# Editing a minibinder against an actinomycete polyketide cyclase/dehydrase/lipid transport protein

Target sequence: MCVRTATSNDVAAANSRSAENRSAEVGRSTYPGGVIEIGSRARTLPAPPSVVWRSLVEPRRVGARPWLVLLADEVEPVVLVAEEPSAVVWSSLWPSRPDDRVRFGLVAAGDGGTVLRFTLLTPDGMPDPSKTGHLRRRMNELLFAGLRYSYGQ

Starting binder: DLYEKLRYVNAKNITVIQGGKERVYKDVDAWYSKKTKKLMLLAFVGGKEKLFQYPATPDMEVIIEPKQ

Predicted complex (target, then binder):
């Protein structure tokens, strides 16, 4: 196998850098109850961190693979934090819990993949057990079935 | 070694030559999977993002045109 950079004749590549800007700070006058974790899980996805990161940040990019399939009672997340290629924070998918957040951590797996961890966070206290189970299941379905399989299987 | 050269590349164009055939992919992400021993490409074809996989064979050539 031969991998080389084309010398100007057209097809050649080096890492392209997208300009990214992100800073988000939390602090000072905040809520009294603190933020707690509803659930967290990590799995390996078969794509590198920058590819996975872009899927999380721009799931609706024109022509993108349609992996983020939401239920009728779910809403589009807003990307609140985006730090390529290691971190993303989404707003809540659930109108009944609008202040919940989904935090993503991305680390290279060393085999061409990414260890993706989601963490569901809430400032409003734990949902009841049935709701907790539903939220956790939905994140697993979206990420570790939908997104994971969008990279081939 | 191949993994080190192709951990992750985001390129203007990548040309894959294998088995006497040449294919060009534009606006493409590429990486090598150690697990499956395949070159992986994610590229837009006809306005749609599609995944392409090539087994890493001795006759494969990969020509990368970087973005500026």
């Amino acid at each position: 196998m031969c991998v080389r950079t084309a010398t100007s004749n057209d097809v050649a590549a080096a890492n392209s850098r997208s300009a990214e800007n992100r800073s988000a700070e939390v602090g000072r006058s905040t809520y009294p109850g603190g933020v707690i974790e509803i659930g967290s899980r990590a799995r390996t996805l078969p794509a590198p961190p920058s590819v996975v990161w872009r899927s999380l940040v721009e799931p609706r990019r024109v022509g993108a693979r349609p992996w983020l399939v939401l239920l009728a009672d779910e809403v589009e997340p807003v990307v609140l934090v985006a730090e390529e290629p290691s971190a993303v924070v989404w707003s809540s998918l659930w109108p009944s819990r609008p202040d919940d957040r989904v935090r993503f951590g991305l680390v290279a797996a060393g085999d061409g993949g990414t260890v993706l961890r989601f963490t569901l966070l809430t400032p409003d206290g734990m949902p009841d057990p049935s709701k907790t189970g539903h939220l956790r299941r939905r994140m697993n379905e979206l990420l570790f079935a939908g997104l994971r399989y969008s990279y081939g299987q | 070694d191949l993994y080190e050269k192709l951990r992750y590349v985001n390129a203007k164009n990548i040309t894959v030559i294998q088995g006497g055939k040449e294919r060009v992919y534009k606006d493409v992400d590429a990486w090598y999977s150690k697990k499956t021993k395949k070159l992986m490409l994610l590229a837009f074809v006809g306005g749609k993002e599609k995944l392409f996989q090539y087994p890493a064979t001795p006759d494969m050539e990969v020509i990368i045109e970087p973005k500026q």

The target is a polyketide cyclase/dehydrase/lipid transport protein from Actinomycetes, possibly one domain of it, and the binder has 68 residues. All structures and binding changes here are computational predictions, not experimental observations.

At the start, binder Y8, D29 and W31 cover a patch around target P48, V51 and R54. The binder's last strand pairs with the target's N-terminal backbone. Binder Y3 and K34 meet the target's G110–D111 loop, while binder D27, F44 and E49 face its R61–R65 loop.

Each step edits the parent sequence, the best design so far. Residues belong to the binder unless marked as the target's.

## Step 1: K34->Q and L42->W

Together, K34->Q and L42->W are expected to reduce affinity sharply. Loop residue K34 hydrogen-bonds to the backbone of target G110 and D111, and L42, on strand 4, grazes target V51 and R65. The variant cannot be placed reliably. Tryptophan may be too bulky here, or glutamine may hold the loop less well. The parent sequence stays.

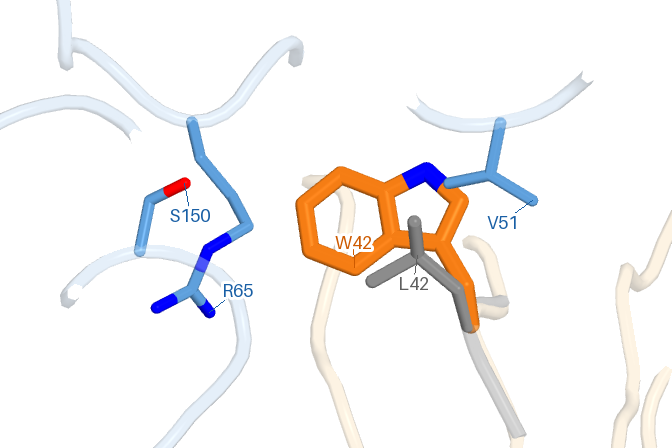
L42->W overlaid on the parent pose near target V51, R65 and S150, with the old side chain gray, the new one orange and target residues blue. These views use one predicted model apiece and draw its polar contacts as dashes; the description keeps to bonds found in a majority of the models.

## Step 2: K50->E and P58->E

With K50->E and P58->E, predicted binding is essentially unchanged. Position 50 has no lasting target contact, and position 58 keeps its backbone hydrogen bond to target M1. That bond needs no particular side chain, which may explain the tolerance. Neither edit is kept.

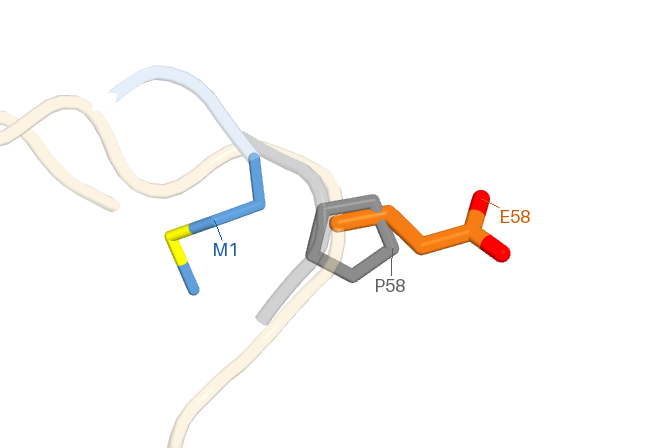
P58->E beside target M1.

## Step 3: R7->K and A56->V

The variant with R7->K and A56->V ranks better. Position 7 only skims target P48 with either residue. In its loop, V56 rests against target M1, which alanine hardly reached, and the pose shifts so that V62 meets that methionine too. Added hydrophobic contact is a plausible cause, though neither edit is isolated. Both enter the parent sequence.

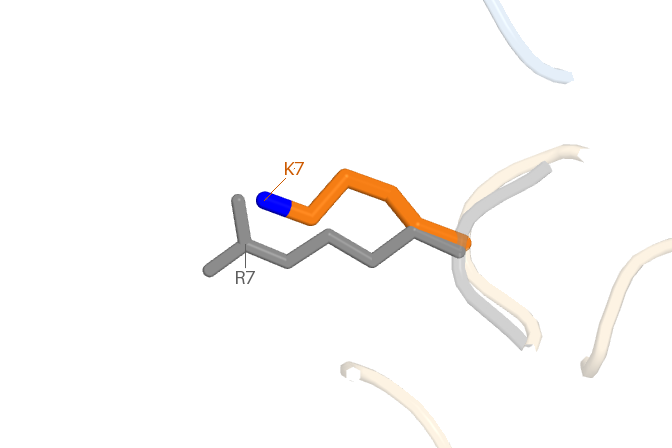
R7->K, with no target residue near enough to draw.

## Step 4: K35->E and E49->T

K35->E with E49->T is predicted to diminish binding greatly. In the parent, E49 on strand 5 forms a salt bridge with target R61, bonds to the backbone of target G63 and lies against target R65. K35 sits at the edge of target D111. No dependable pose emerges for the variant. A short, branched threonine may fit the arginine-bearing loop poorly, and E35 may repel the aspartate. Both are dropped.

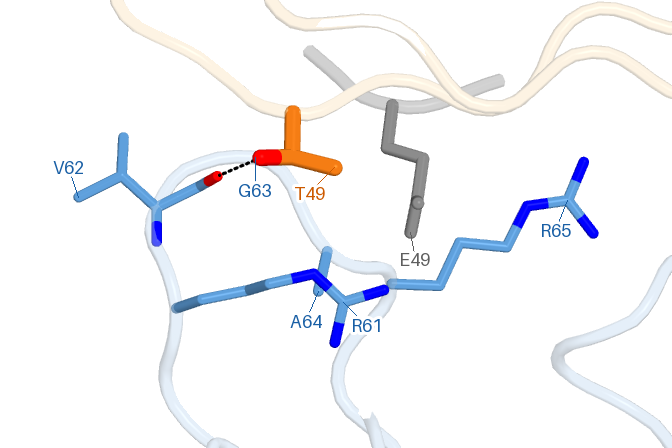
E49->T beside target R61 through R65.

## Step 5: K7->R and G47->D

The predicted effect of K7->R plus G47->D is negative. Before and after, these loop positions only brush target P48 and G63, respectively, so the contacts do not explain the result. The parent keeps K7 and G47.

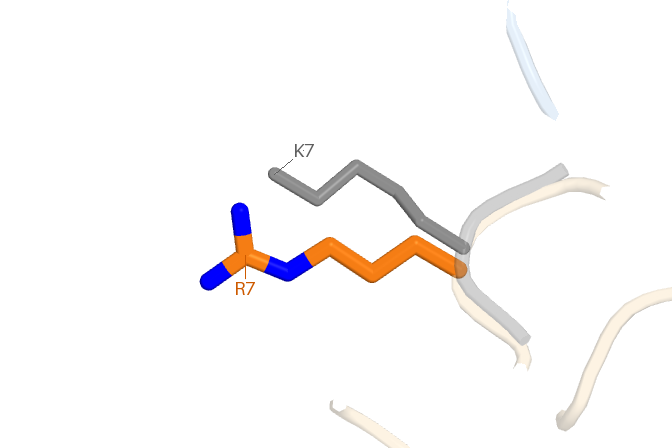
K7->R, with no target residue in drawing range.

## Step 6: E49->Q and P66->N

E49->Q and P66->N are jointly expected to enhance affinity. Q49 keeps the backbone bond to target G63 and lies along target A64 and R65. The salt bridge to target R61 passes from position 49 to D27, while N66 loosens the contact with target T5. A neutral side chain of glutamate's length may fit the loop while leaving the arginine to D27, but N66 could also contribute. Both are carried forward.

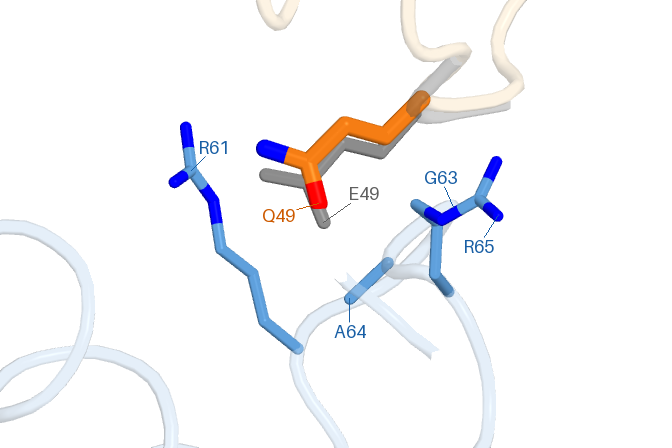
E49->Q with target R61, G63, A64 and R65.

## Step 7: Q49->E and E61->I

With Q49->E and E61->I, the design is less likely to bind, by the model. E49 forms salt bridges with target R61 and R65, while D27 loses its own. On strand 6, I61 gives up the salt bridge to target R4, and I63 loses contact with that arginine too. These losses may outweigh the gains, which include a hydrogen bond from Y8 to target R54. The parent stands.

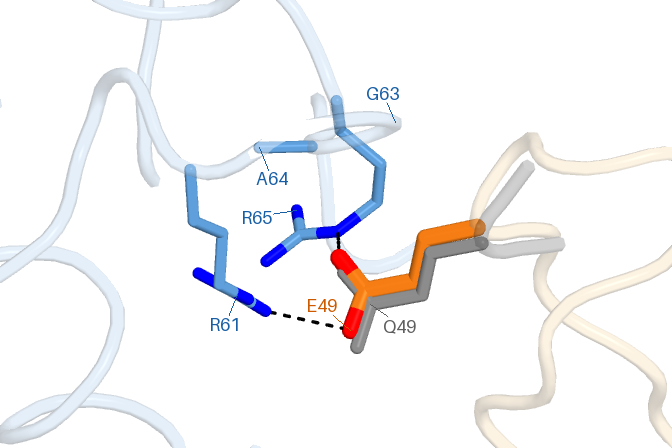
Q49->E with target R61, G63, A64 and R65.

## Step 8: E4->F and K5->P

Combining E4->F with K5->P ranks far worse. Neither original loop residue holds the target steadily, and both replacements lean on target V3. However, the pose shifts, L2 leaves target M1, and Y3 leaves target G110 and D111. The new contacts seem to come at the cost of more useful ones. Neither edit is retained.

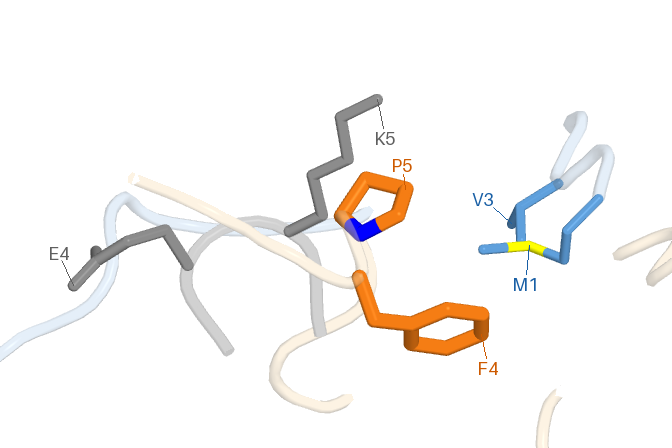
E4->F and K5->P near target M1 and V3.

## Step 9: D1->Q and K5->P

D1->Q with K5->P is expected to reduce affinity. Q1 gains only a faint contact with target C2, and P5 makes no steady one. Y3 again loses target G110 and D111, and L6 loses target V3. Proline, shared with step 8, restricts the backbone and may misalign this loop. The parent is unchanged.

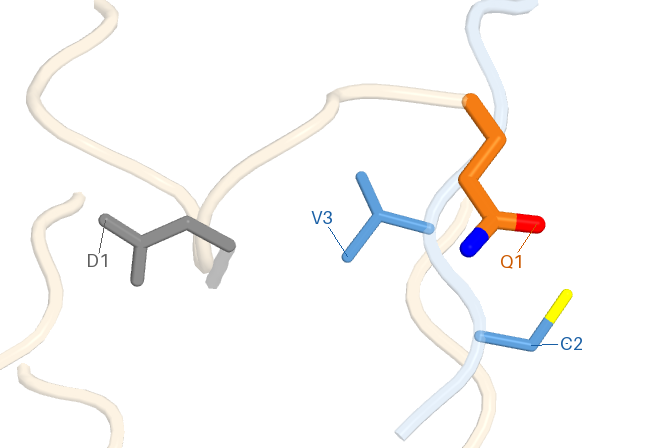
D1->Q near target C2 and V3, with the old binder overlaid on the new pose.

## Step 10: D29->K and L51->A

For D29->K and L51->A, the predicted effect is strongly negative. D29, on strand 3, sits against target V51, and L51, on strand 5, against target Y151. The variant has no trustworthy pose. Lysine may be repelled by nearby target R54, and alanine is probably too small to reach the tyrosine. Either could account for the drop, and both are discarded.

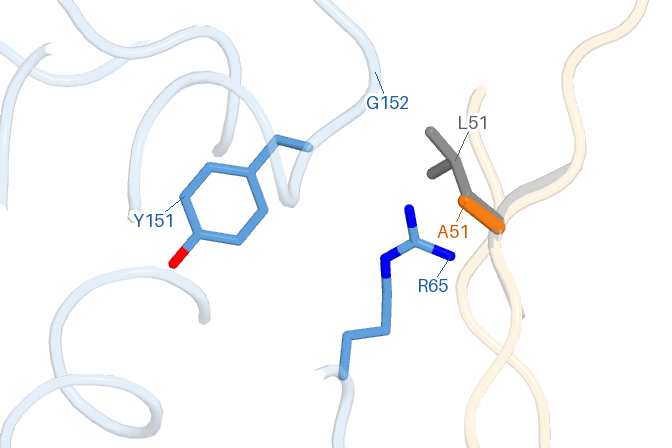
L51->A overlaid on the parent pose, with target R65, Y151 and G152.

## Step 11: F44->W and I64->D

F44->W with I64->D ranks about level with the parent. On strand 4, W44 keeps target R61 and G63 and extends over target V62 and A64. D64 preserves the backbone bonds to target R4 and A6. Meanwhile, D27 loses its salt bridge and I63 its contact with target A6. Gains and losses may cancel, and the edits are not adopted.

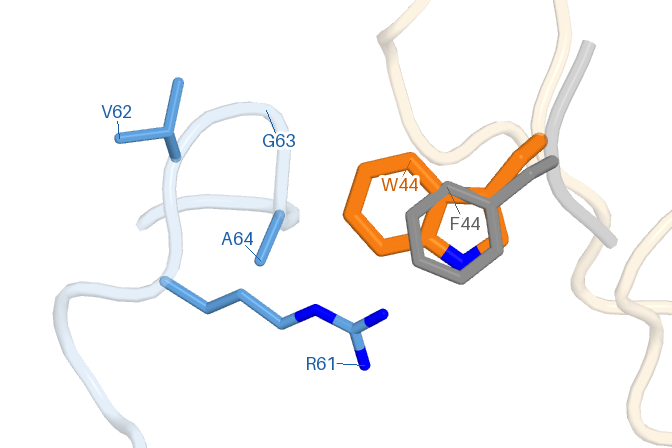
F44->W against target R61, V62, G63 and A64.

## Step 12: L6->Y and Y8->L

L6->Y and Y8->L together are predicted to diminish binding. Y6 adds target M1 to the existing contact with target V3, but L8 scarcely reaches target P48, S50 and V51, where the tyrosine ring lay. Hydrogen bonds from K34 and P58 also disappear. The patch may need an aromatic ring, although the larger Y6 could disturb the fit as well. The parent remains.

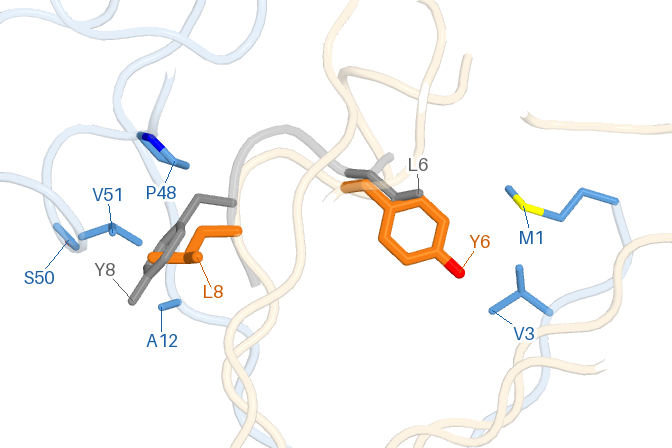
L6->Y and Y8->L among target M1, V3, A12, P48, S50 and V51.

## Step 13: I14->L and S33->N

By the model, I14->L and S33->N make the design more likely to bind. Position 14, on strand 1, has no steady target contact either way. N33, on strand 3, remains lightly in touch with target D111 and now approaches target P46. The pose shifts, and W31 gains a hydrogen bond to that proline's backbone. The benefit may therefore be indirect, and could come from either edit. Both join the parent sequence.

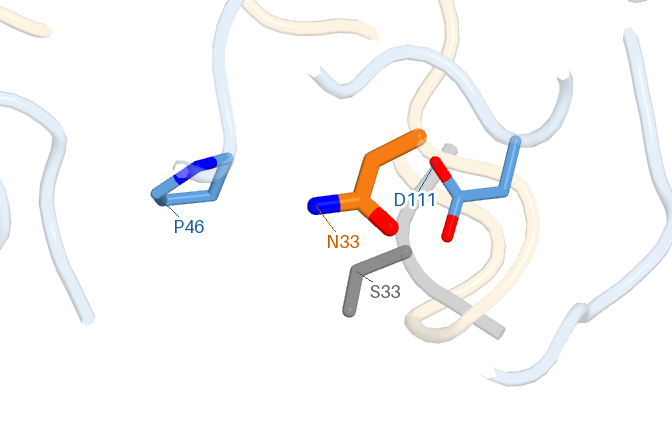
S33->N near target P46 and D111.

## Step 14: K5->P and E65->M

The pairing of K5->P with E65->M ranks worse. On strand 6, M65 settles against target A6, whereas glutamate only grazed target N9. In the shifted pose, Y3 loses target G110 and D111, and W31 loses target G112. The recurring loss at Y3 suggests that proline is responsible. Neither edit is kept.

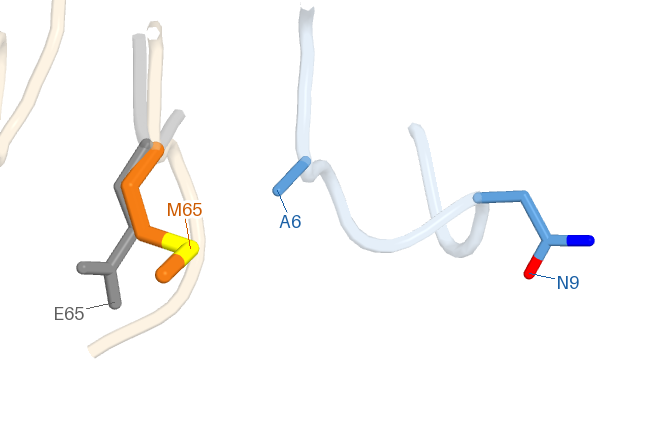
E65->M with target A6 and N9.

## Step 15: D1->Q and K5->P

On the updated parent, D1->Q with K5->P again has a negative predicted effect. Neither position engages the target steadily, before or after. The pose moves and V62 gains target V3, but Y3 and W31 lose the same contacts as in step 14. This fits an effect on backbone shape, and the parent stays.

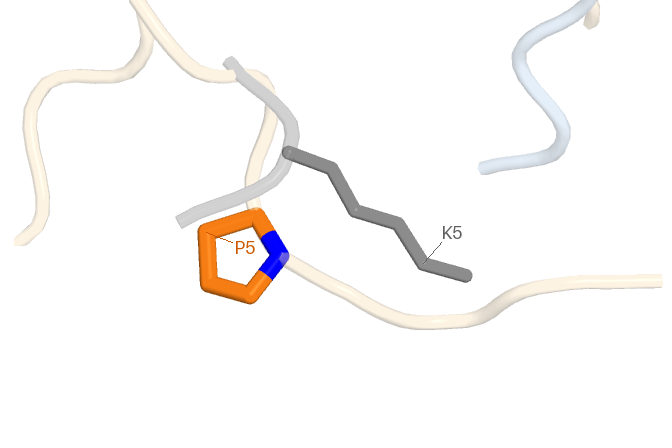
K5->P, with the old binder overlaid on the new pose and no target residue close enough to draw.

## Step 16: E4->F and K5->P

E4->F with K5->P is expected to reduce affinity on this parent too. F4 now meets target M1, and P5 brushes target A12. As the pose shifts, Y3 and W31 again lose their hold on the target's G110–G112 loop. Proline is never tested alone, but every variant carrying it at position 5 loses the Y3 contacts. Both edits are dropped.

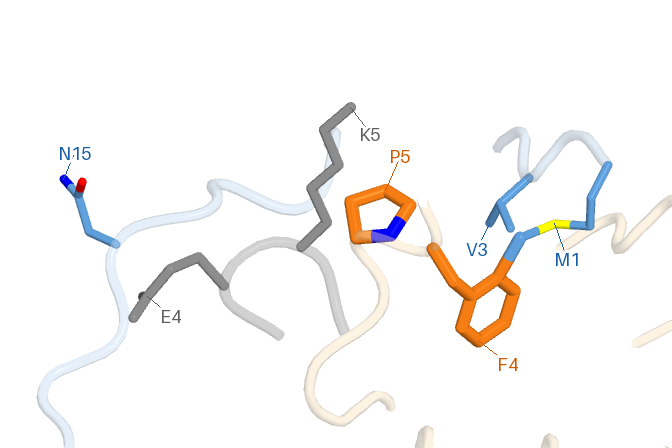
E4->F and K5->P near target M1, V3 and N15.

## The final design

The best design comes from step 13 and ranks far better than the start, with a confidently predicted interface. It carries R7->K, I14->L, S33->N, E49->Q, A56->V and P66->N.

Final sequence: DLYEKLKYVNAKNLTVIQGGKERVYKDVDAWYNKKTKKLMLLAFVGGKQKLFQYPVTPDMEVIIENKQ

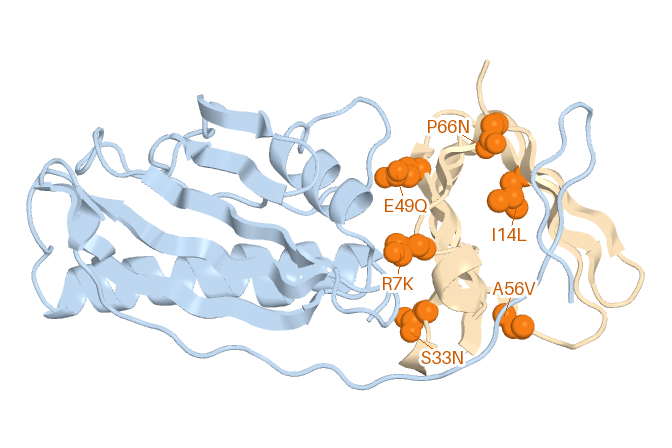
The final complex, with the target pale blue, the binder pale orange and side chains that differ from the start as orange spheres.

## What this target wants

Because the edits come in pairs, preferences at single positions are inferences. The predictions favor aromatic Y8 and W31 over target P48 and V51, and Y3 against the target's G110–G112 loop, with K34 alongside. They favor acidic D27 and D29 opposite target R61 and R54, with F44 and neutral Q49 along the loop around target G63.

Hydrophobic side chains suit the remaining patches: L51 on target Y151, L2 and V56 on target M1, and L6 and I64 on target V3. Positions 58 and 62 hold target M1 and C2 through backbone hydrogen bonds, and positions 58 and 64 appear tolerant of acidic replacements.

The predictions most consistently disfavor proline at position 5. They also argue against pairs of edits that reverse the charge at 29 or 35, shrink 8, 49 or 51, enlarge 42, or remove the charge at 34 or 61. Added contacts tend to be favored only when the existing anchors stay in place.